The target is a Bacillota protein annotated as containing a ParB N-terminal domain, and the sequence here may be just one domain of it. The site spans helices, strands and loops, with both hydrophobic and charged side chains.

The target sequence: MRKNKKFTFSVEEARWYGSNHKIEQWVHSFLTTIGNNRGFSDGLKLQKRYWLGPVLCDLNMFGRCCGPEDGLKYYEPLLNFEERVKKMQLSIRDGWEVPPLIVNHNKGKFELNDGNHRYEALRRLDIHMYWVIFWDSDNHLHTLKERIKR

The starting binder, a 125-residue nanobody: QVQLVESGGGSVQAGGSLRLSCAASGQSGFPFYVGWFRQAPGKEREGVAALNVLSGKPYYADSVKGRFTVSLDNAKNTVYLQMNSLKPEDTALYYCAARVGGGRRTLDPSLYDYWGQGTQVTVSA

Computed backbone of the complex, before any changes:
Amino acid sequence: MRKNKKFTFSVEEARWYGSNHKIEQWVHSFLTTIGNNRGFSDGLKLQKRYWLGPVLCDLNMFGRCCGPEDGLKYYEPLLNFEERVKKMQLSIRDGWEVPPLIVNHNKGKFELNDGNHRYEALRRLDIHMYWVIFWDSDNHLHTLKERIKR
Amino acid sequence: QVQLVESGGGSVQAGGSLRLSCAASGQSGFPFYVGWFRQAPGKEREGVAALNVLSGKPYYADSVKGRFTVSLDNAKNTVYLQMNSLKPEDTALYYCAARVGGGRRTLDPSLYDYWGQGTQVTVSA
């Protein structure tokens, strides 16, 4: 049988793809299937991107950009946001392996592109470190390695 | 980063008991899973017990079910392995480990991210 094994979207799988310099392929497969974020996938393909991860990061290095709060880049109504986050909290408690968060780096600034509900669920569960895949439109991710190795 | 320090190892005669402790330090406390692993001379490291830190659900290797109990004291950031009815084949270097992220295969050492230095347990016939 010549069929490829179906993606599991586990952290272990993402780390394998990261170690083999294929993390971009994993990201697109994730975003166009269970990640349900084709718009971001399409945007990433518009030019060459540089990638780092998955790596363990302190979640205080960045914040959400989507939610009901004033001043966030993307709005989501409070009830919708709360329902999704609480459902994720329960799944995480039951052993669901949260896929890595996907974060843009741009000249020292971060934007959480995918995983805003997962981020909030992790934070509410008092989880301060998690797996992150960084991408950058410039080749500047080497500047993060000292910050991330902790 | 999570630093893990084991204690409580020692020598005991078969049928005896020991309690291992694993203290965690760092801003995060324990992540998703904490587990106990062991390695006997000439053998591969194997999973003994694990605990889902969020739900409290324990997991045990078949060889230790009914004899070992894993538990967590959140106030002290400490995990315990109570080992009863010890057998000579339980002799090993015991490690505490922590895993970031949920998932299956809770006793697979390759999936654990942080490791302690180990504490020796010796069980005499």

Residues are numbered sequentially along each chain, not by an antibody scheme. Every structure and effect here comes from computer prediction, and none has been measured.

At the start, the binder's CDR1 sets F32 against the target's I92, L122, I127 and Y130. In CDR2, N52 and L54 hydrogen-bond to the target's R93. CDR3 reaches the target's L56, G95, Y130 and W131 and forms salt bridges with E12 and R15. This design is the current lead as the trials begin, and all mutations are in the binder.

If you make N52K and S55Y, predicted binding drops sharply. N52 had hydrogen-bonded to the backbone of the target's R93, which S55 only grazed. The variant cannot be placed reliably on the target, so its contacts are unknown. A positive lysine and a bulky tyrosine may fit poorly beside that arginine.

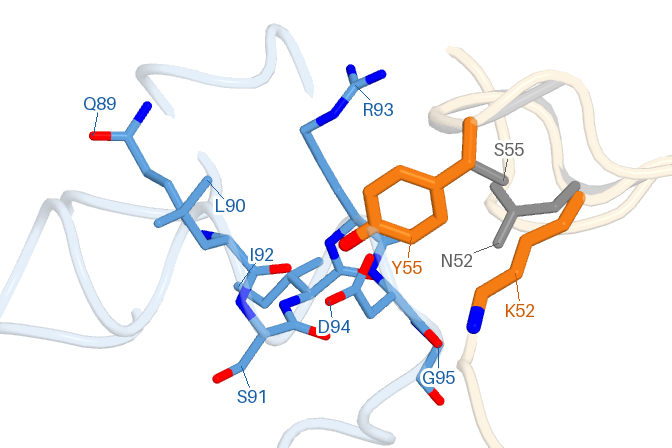
N52K and S55Y, overlaid on the earlier pose near target residues Q89 to G95, with old side chains gray, new ones orange and the target blue. Here and below, any dashes link polar atoms that lie close in one sampled model; the text follows the consensus of the predictions, so the two can differ.

Assuming the binder acquires V34A and V100F, the modelled complex is more stable. Position 34 in CDR1 makes no consistent target contact before or after. In CDR3, F100 keeps the backbone hydrogen bond to the target's W131 and the contact with L56, while trading Y130 for M129. An aromatic ring plausibly covers this hydrophobic surface better, though V34A could contribute indirectly. The pair becomes part of the current lead.

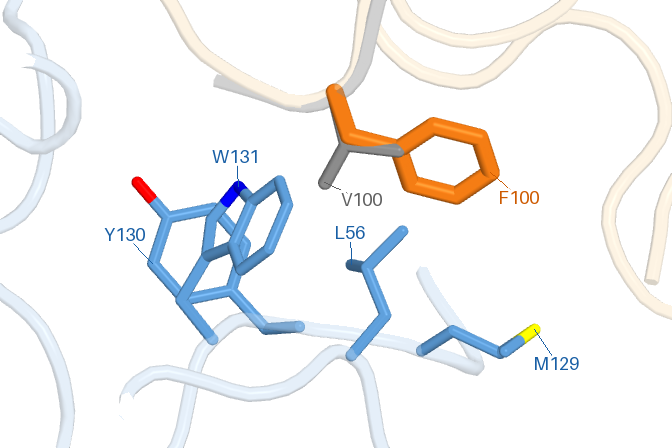
V100F beside the target's L56, M129, Y130 and W131.

Q27K with S55Q is likely a wash. In CDR1, Q27 had brushed the target's D58, H128 and M129, and lysine brushes only H128. Q55 gains a hydrogen bond to the target's R93 backbone while N52 loses its own, so the changes may cancel. Neither mutation is kept.

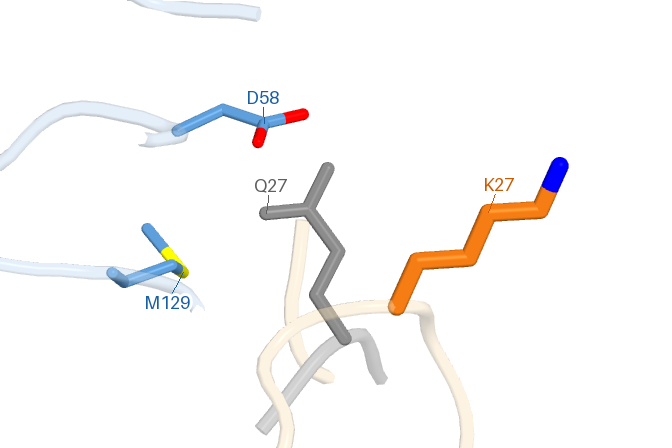
Q27K near the target's D58 and M129.

The L54G and R105Y variant shows a large loss of predicted affinity, and no dependable pose emerges. Glycine removes the CDR2 side chain that rested against the target's I92 and R93. Tyrosine removes the CDR3 charge that paired with the target's E12. Either could account for the result.

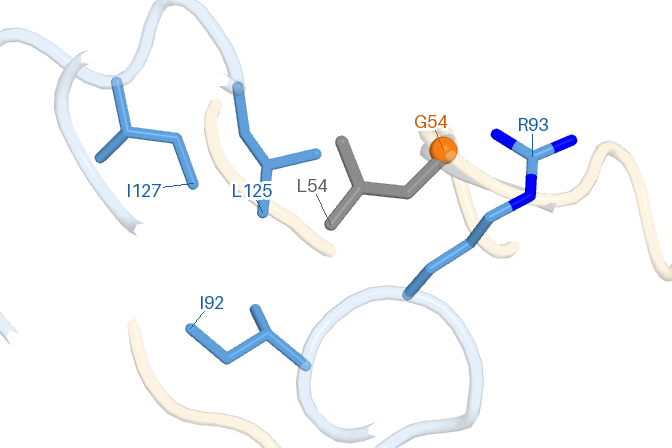
L54G, overlaid on the earlier pose, with the target's I92, R93, L125 and I127.

Make L54V and S55P, and computed binding falls steeply, again with no trustworthy placement. Valine has less reach than leucine toward the target's I92. Proline, at a position that hardly touched the target, may force CDR2 out of shape.

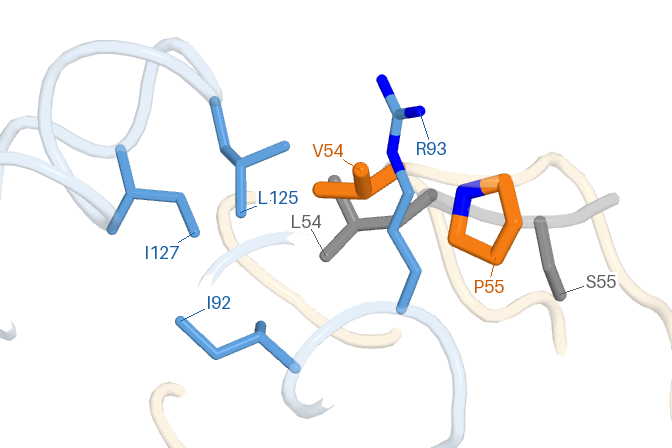
L54V and S55P near the target's I92, R93, L125 and I127.

With L54V and D113L, the complex is predicted to be much less stable. V54 keeps its backbone hydrogen bond and contact with the target's R93, but meets L125 instead of I92. In CDR3, L113 still lies against the target's W131 but cannot form the salt bridge with R15. The binder's N52 also loses its hydrogen bond, while S28 gains contact with the target's M129. The lost I92 contact and the lost charge pair are both plausible causes.

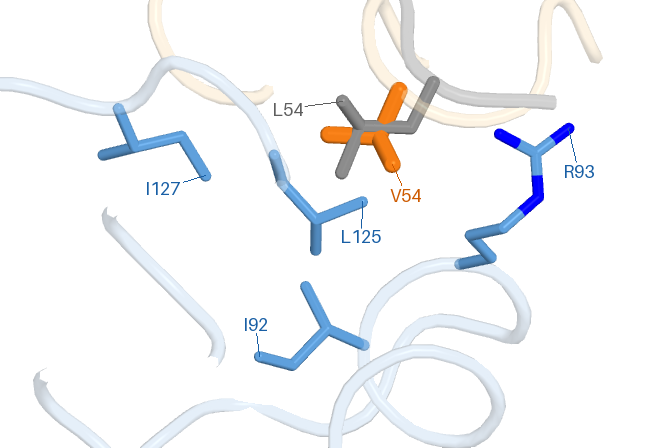
L54V with the target's I92, R93, L125 and I127.

F100G with Y114V is likely a major setback. Both original CDR3 rings had leaned on the target's L56, and F100 on M129 too. The variant's position on the target is uncertain, perhaps because so little remains to cover that hydrophobic patch.

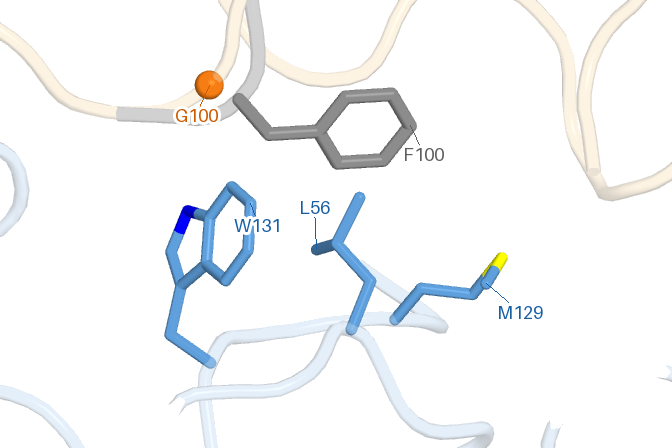
F100G, overlaid on the earlier pose, with the target's L56, M129 and W131.

The Q27H and G101S variant brings a gain in predicted affinity. H27 only skims the target's H128 and M129. In CDR3, G101 had grazed the target's Y130, whereas serine sits against V11. CDR1 also engages more closely: S28 touches the target's M129, and S28 and F30 form backbone hydrogen bonds with H128 and D126, respectively. The benefit may come from several small adjustments, and both mutations join the current lead.

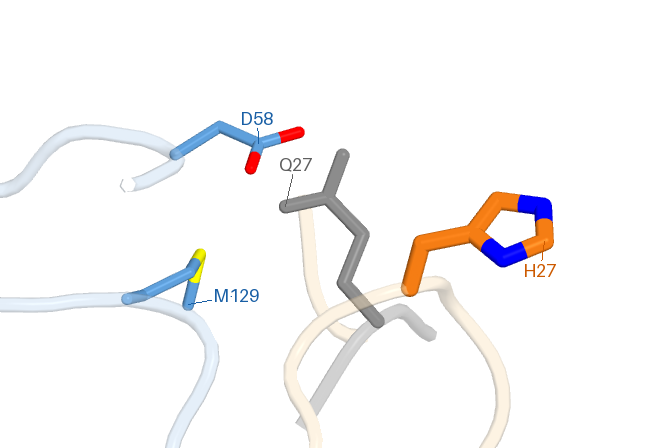
Q27H near the target's D58 and M129.

If you introduce L54F and Y114M, modelled binding goes down a long way. Leucine 54 now touches the target's I92, R93 and L125. Phenylalanine keeps the last two and the backbone hydrogen bond, but swaps I92 for I127. M114 loses the tyrosine's contact with the target's L56. The binder's S28 also lets go of H128 and M129, although S101 reaches the target's E97. Both replacements are hydrophobic, which suggests that shape matters here as well.

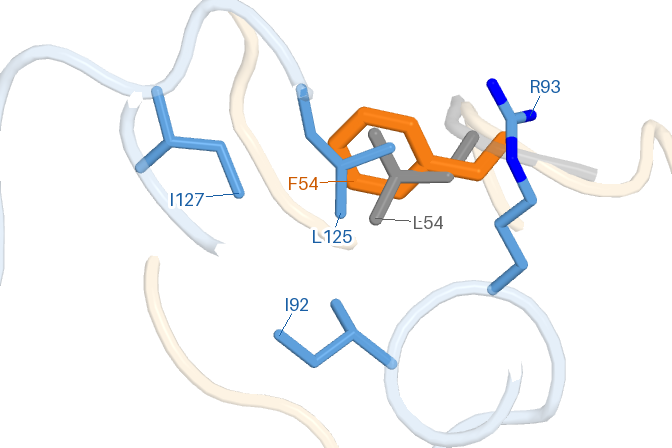
L54F among the target's I92, R93, L125 and I127.

Should the binder acquire G29N and F32V, the complex is expected to be far less stable, and its arrangement is unclear. G29 had only brushed the target's D126 and H128, but F32 filled the space among I92, L122, I127 and Y130. Valine probably leaves much of that space empty, and losing glycine may also strain CDR1.

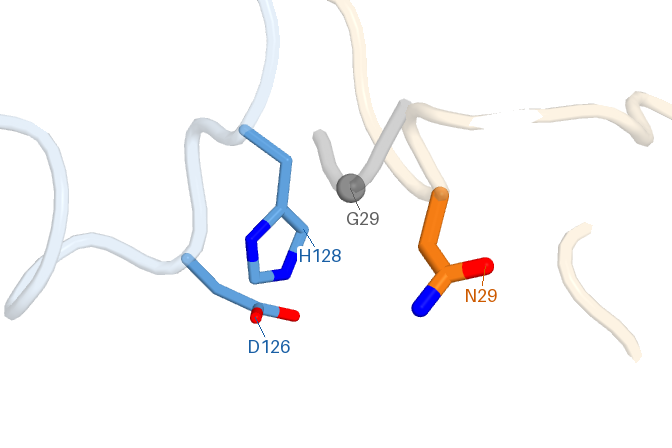
G29N near the target's D126 and H128.

S55Q with R105K probably makes little difference. Q55 again hydrogen-bonds to the target's R93 backbone, and K105 preserves the salt bridge with E12, suggesting that either positive side chain can serve. CDR1 loses its backbone bonds to the target's H128 and D126, which may offset any gain. The current lead stays.

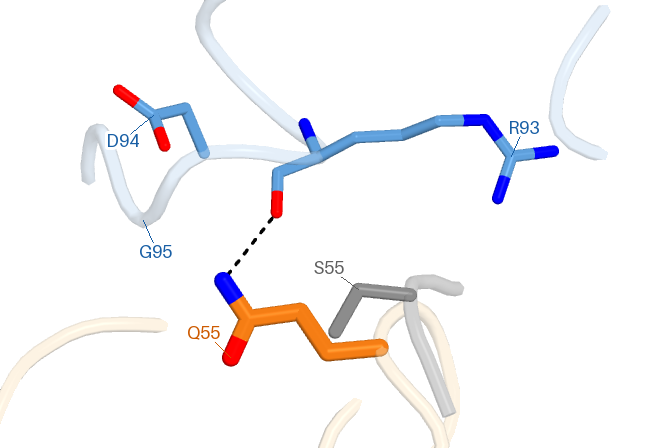
S55Q beside the target's R93, D94 and G95.

For the S55D and L111F variant, the prediction is a loss of affinity. D55 only grazes the target's R93, forming no salt bridge, and F111 in CDR3 rests against E12 as leucine did. S101 reaches the target's E97 and the CDR1 backbone bonds disappear. Those bonds also vanished in the previous trial at little net cost, so the contacts do not readily explain this result.

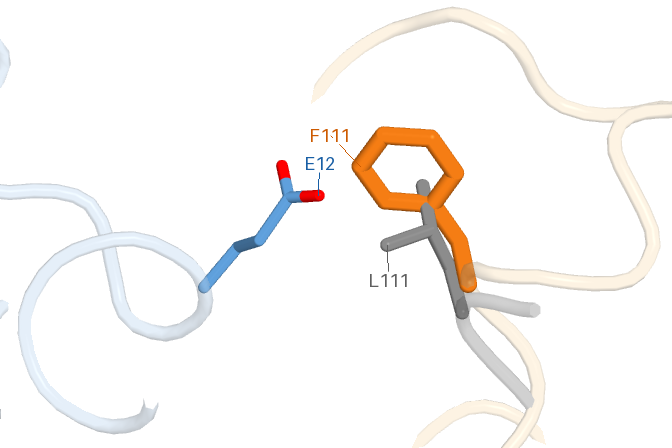
L111F beside the target's E12.

Make G103Y alone, and predicted binding drops sharply. This CDR3 glycine had formed a backbone-to-backbone hydrogen bond with the target's G95. Tyrosine instead touches S10 and E97 and bonds through its backbone to E97. S101 also meets E97, while CDR1 loses its backbone bonds. The bulky ring probably prevents the close approach to G95, and the new contacts do not compensate.

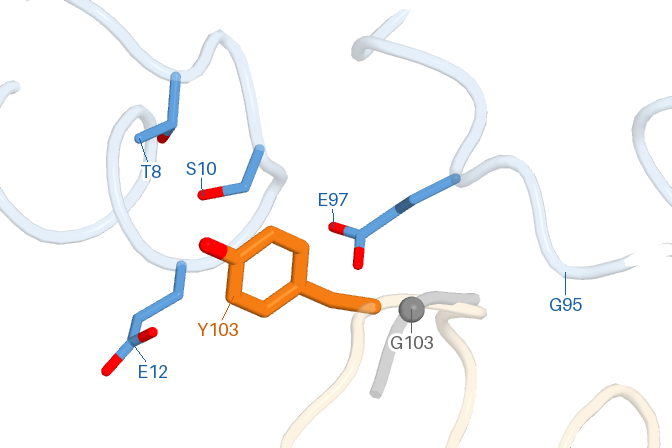
G103Y with the target's T8, S10, E12, G95 and E97.

Given F30L and G103S, the computed complex is less stable. In CDR1, L30 keeps phenylalanine's contact and backbone bond with the target's D126. S103 touches the target's G95 and hydrogen-bonds to its backbone, but the backbone-to-backbone pairing is gone, as is N52's bond to R93. Even a small side chain may disturb position 103, though F30L could share the blame.

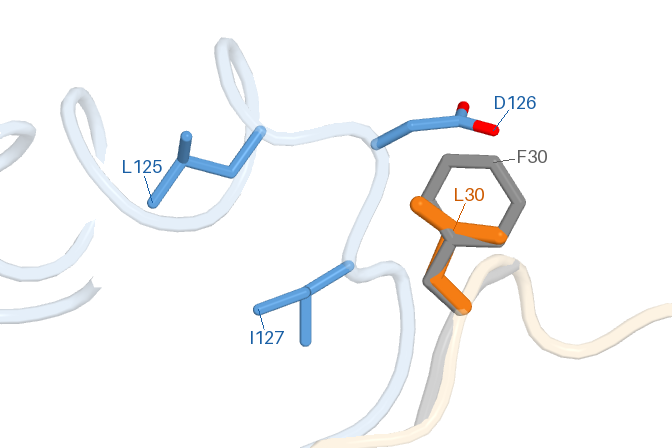
F30L near the target's L125, D126 and I127.

P31N is likely an improvement. This CDR1 proline had no consistent target contact, whereas asparagine lies against the target's I127 and hydrogen-bonds to the backbone of M129. The S28 and F30 backbone bonds and F30's contact with D126 are lost, so the new interactions, perhaps helped by a freer backbone, appear to be worth more. The mutation is kept.

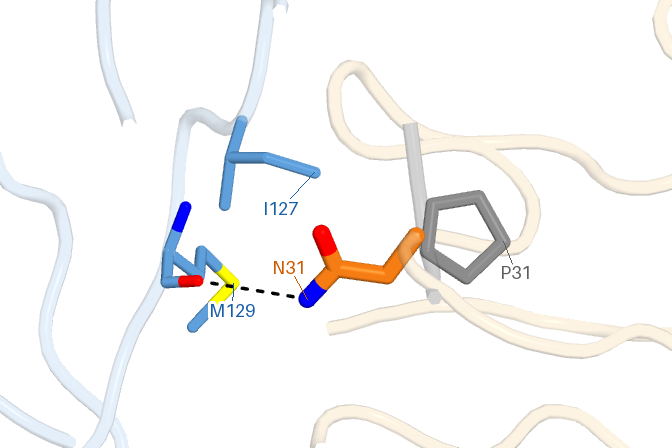
P31N beside the target's I127 and M129.

The best design overall carries Q27H, P31N, V34A, V100F and G101S. Its predicted binding is far better than the starting binder's, and its interface is modelled with confidence. In this complex, H27 also hydrogen-bonds to the target's D58.

The final sequence: QVQLVESGGGSVQAGGSLRLSCAASGHSGFNFYAGWFRQAPGKEREGVAALNVLSGKPYYADSVKGRFTVSLDNAKNTVYLQMNSLKPEDTALYYCAARFSGGRRTLDPSLYDYWGQGTQVTVSA

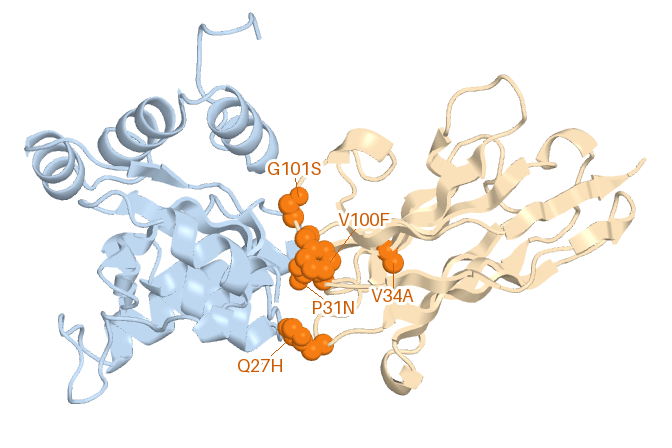
The whole final complex, with the target pale blue, the binder pale orange and side chains that differ from the start as orange spheres.

The predictions favor a binder that covers two hydrophobic patches on this target. Aromatic side chains at binder positions 100 and 114 suit the patch around the target's L56, while F32 and L54 suit the one around I92. They also favor a positive residue at 105 facing the target's E12 and aspartate at 113 facing R15. Most of this evidence comes from paired mutations, so individual contributions remain uncertain.

Single mutations give the clearest guidance: asparagine at binder position 31 to reach the target's M129 backbone, and glycine rather than a bulky ring at 103, beside G95. Position 55 appears to tolerate serine or glutamine. Avoid shrinking the aromatic anchors, resizing L54, removing the paired charges, or crowding the CDR2 loop where it meets the target's R93.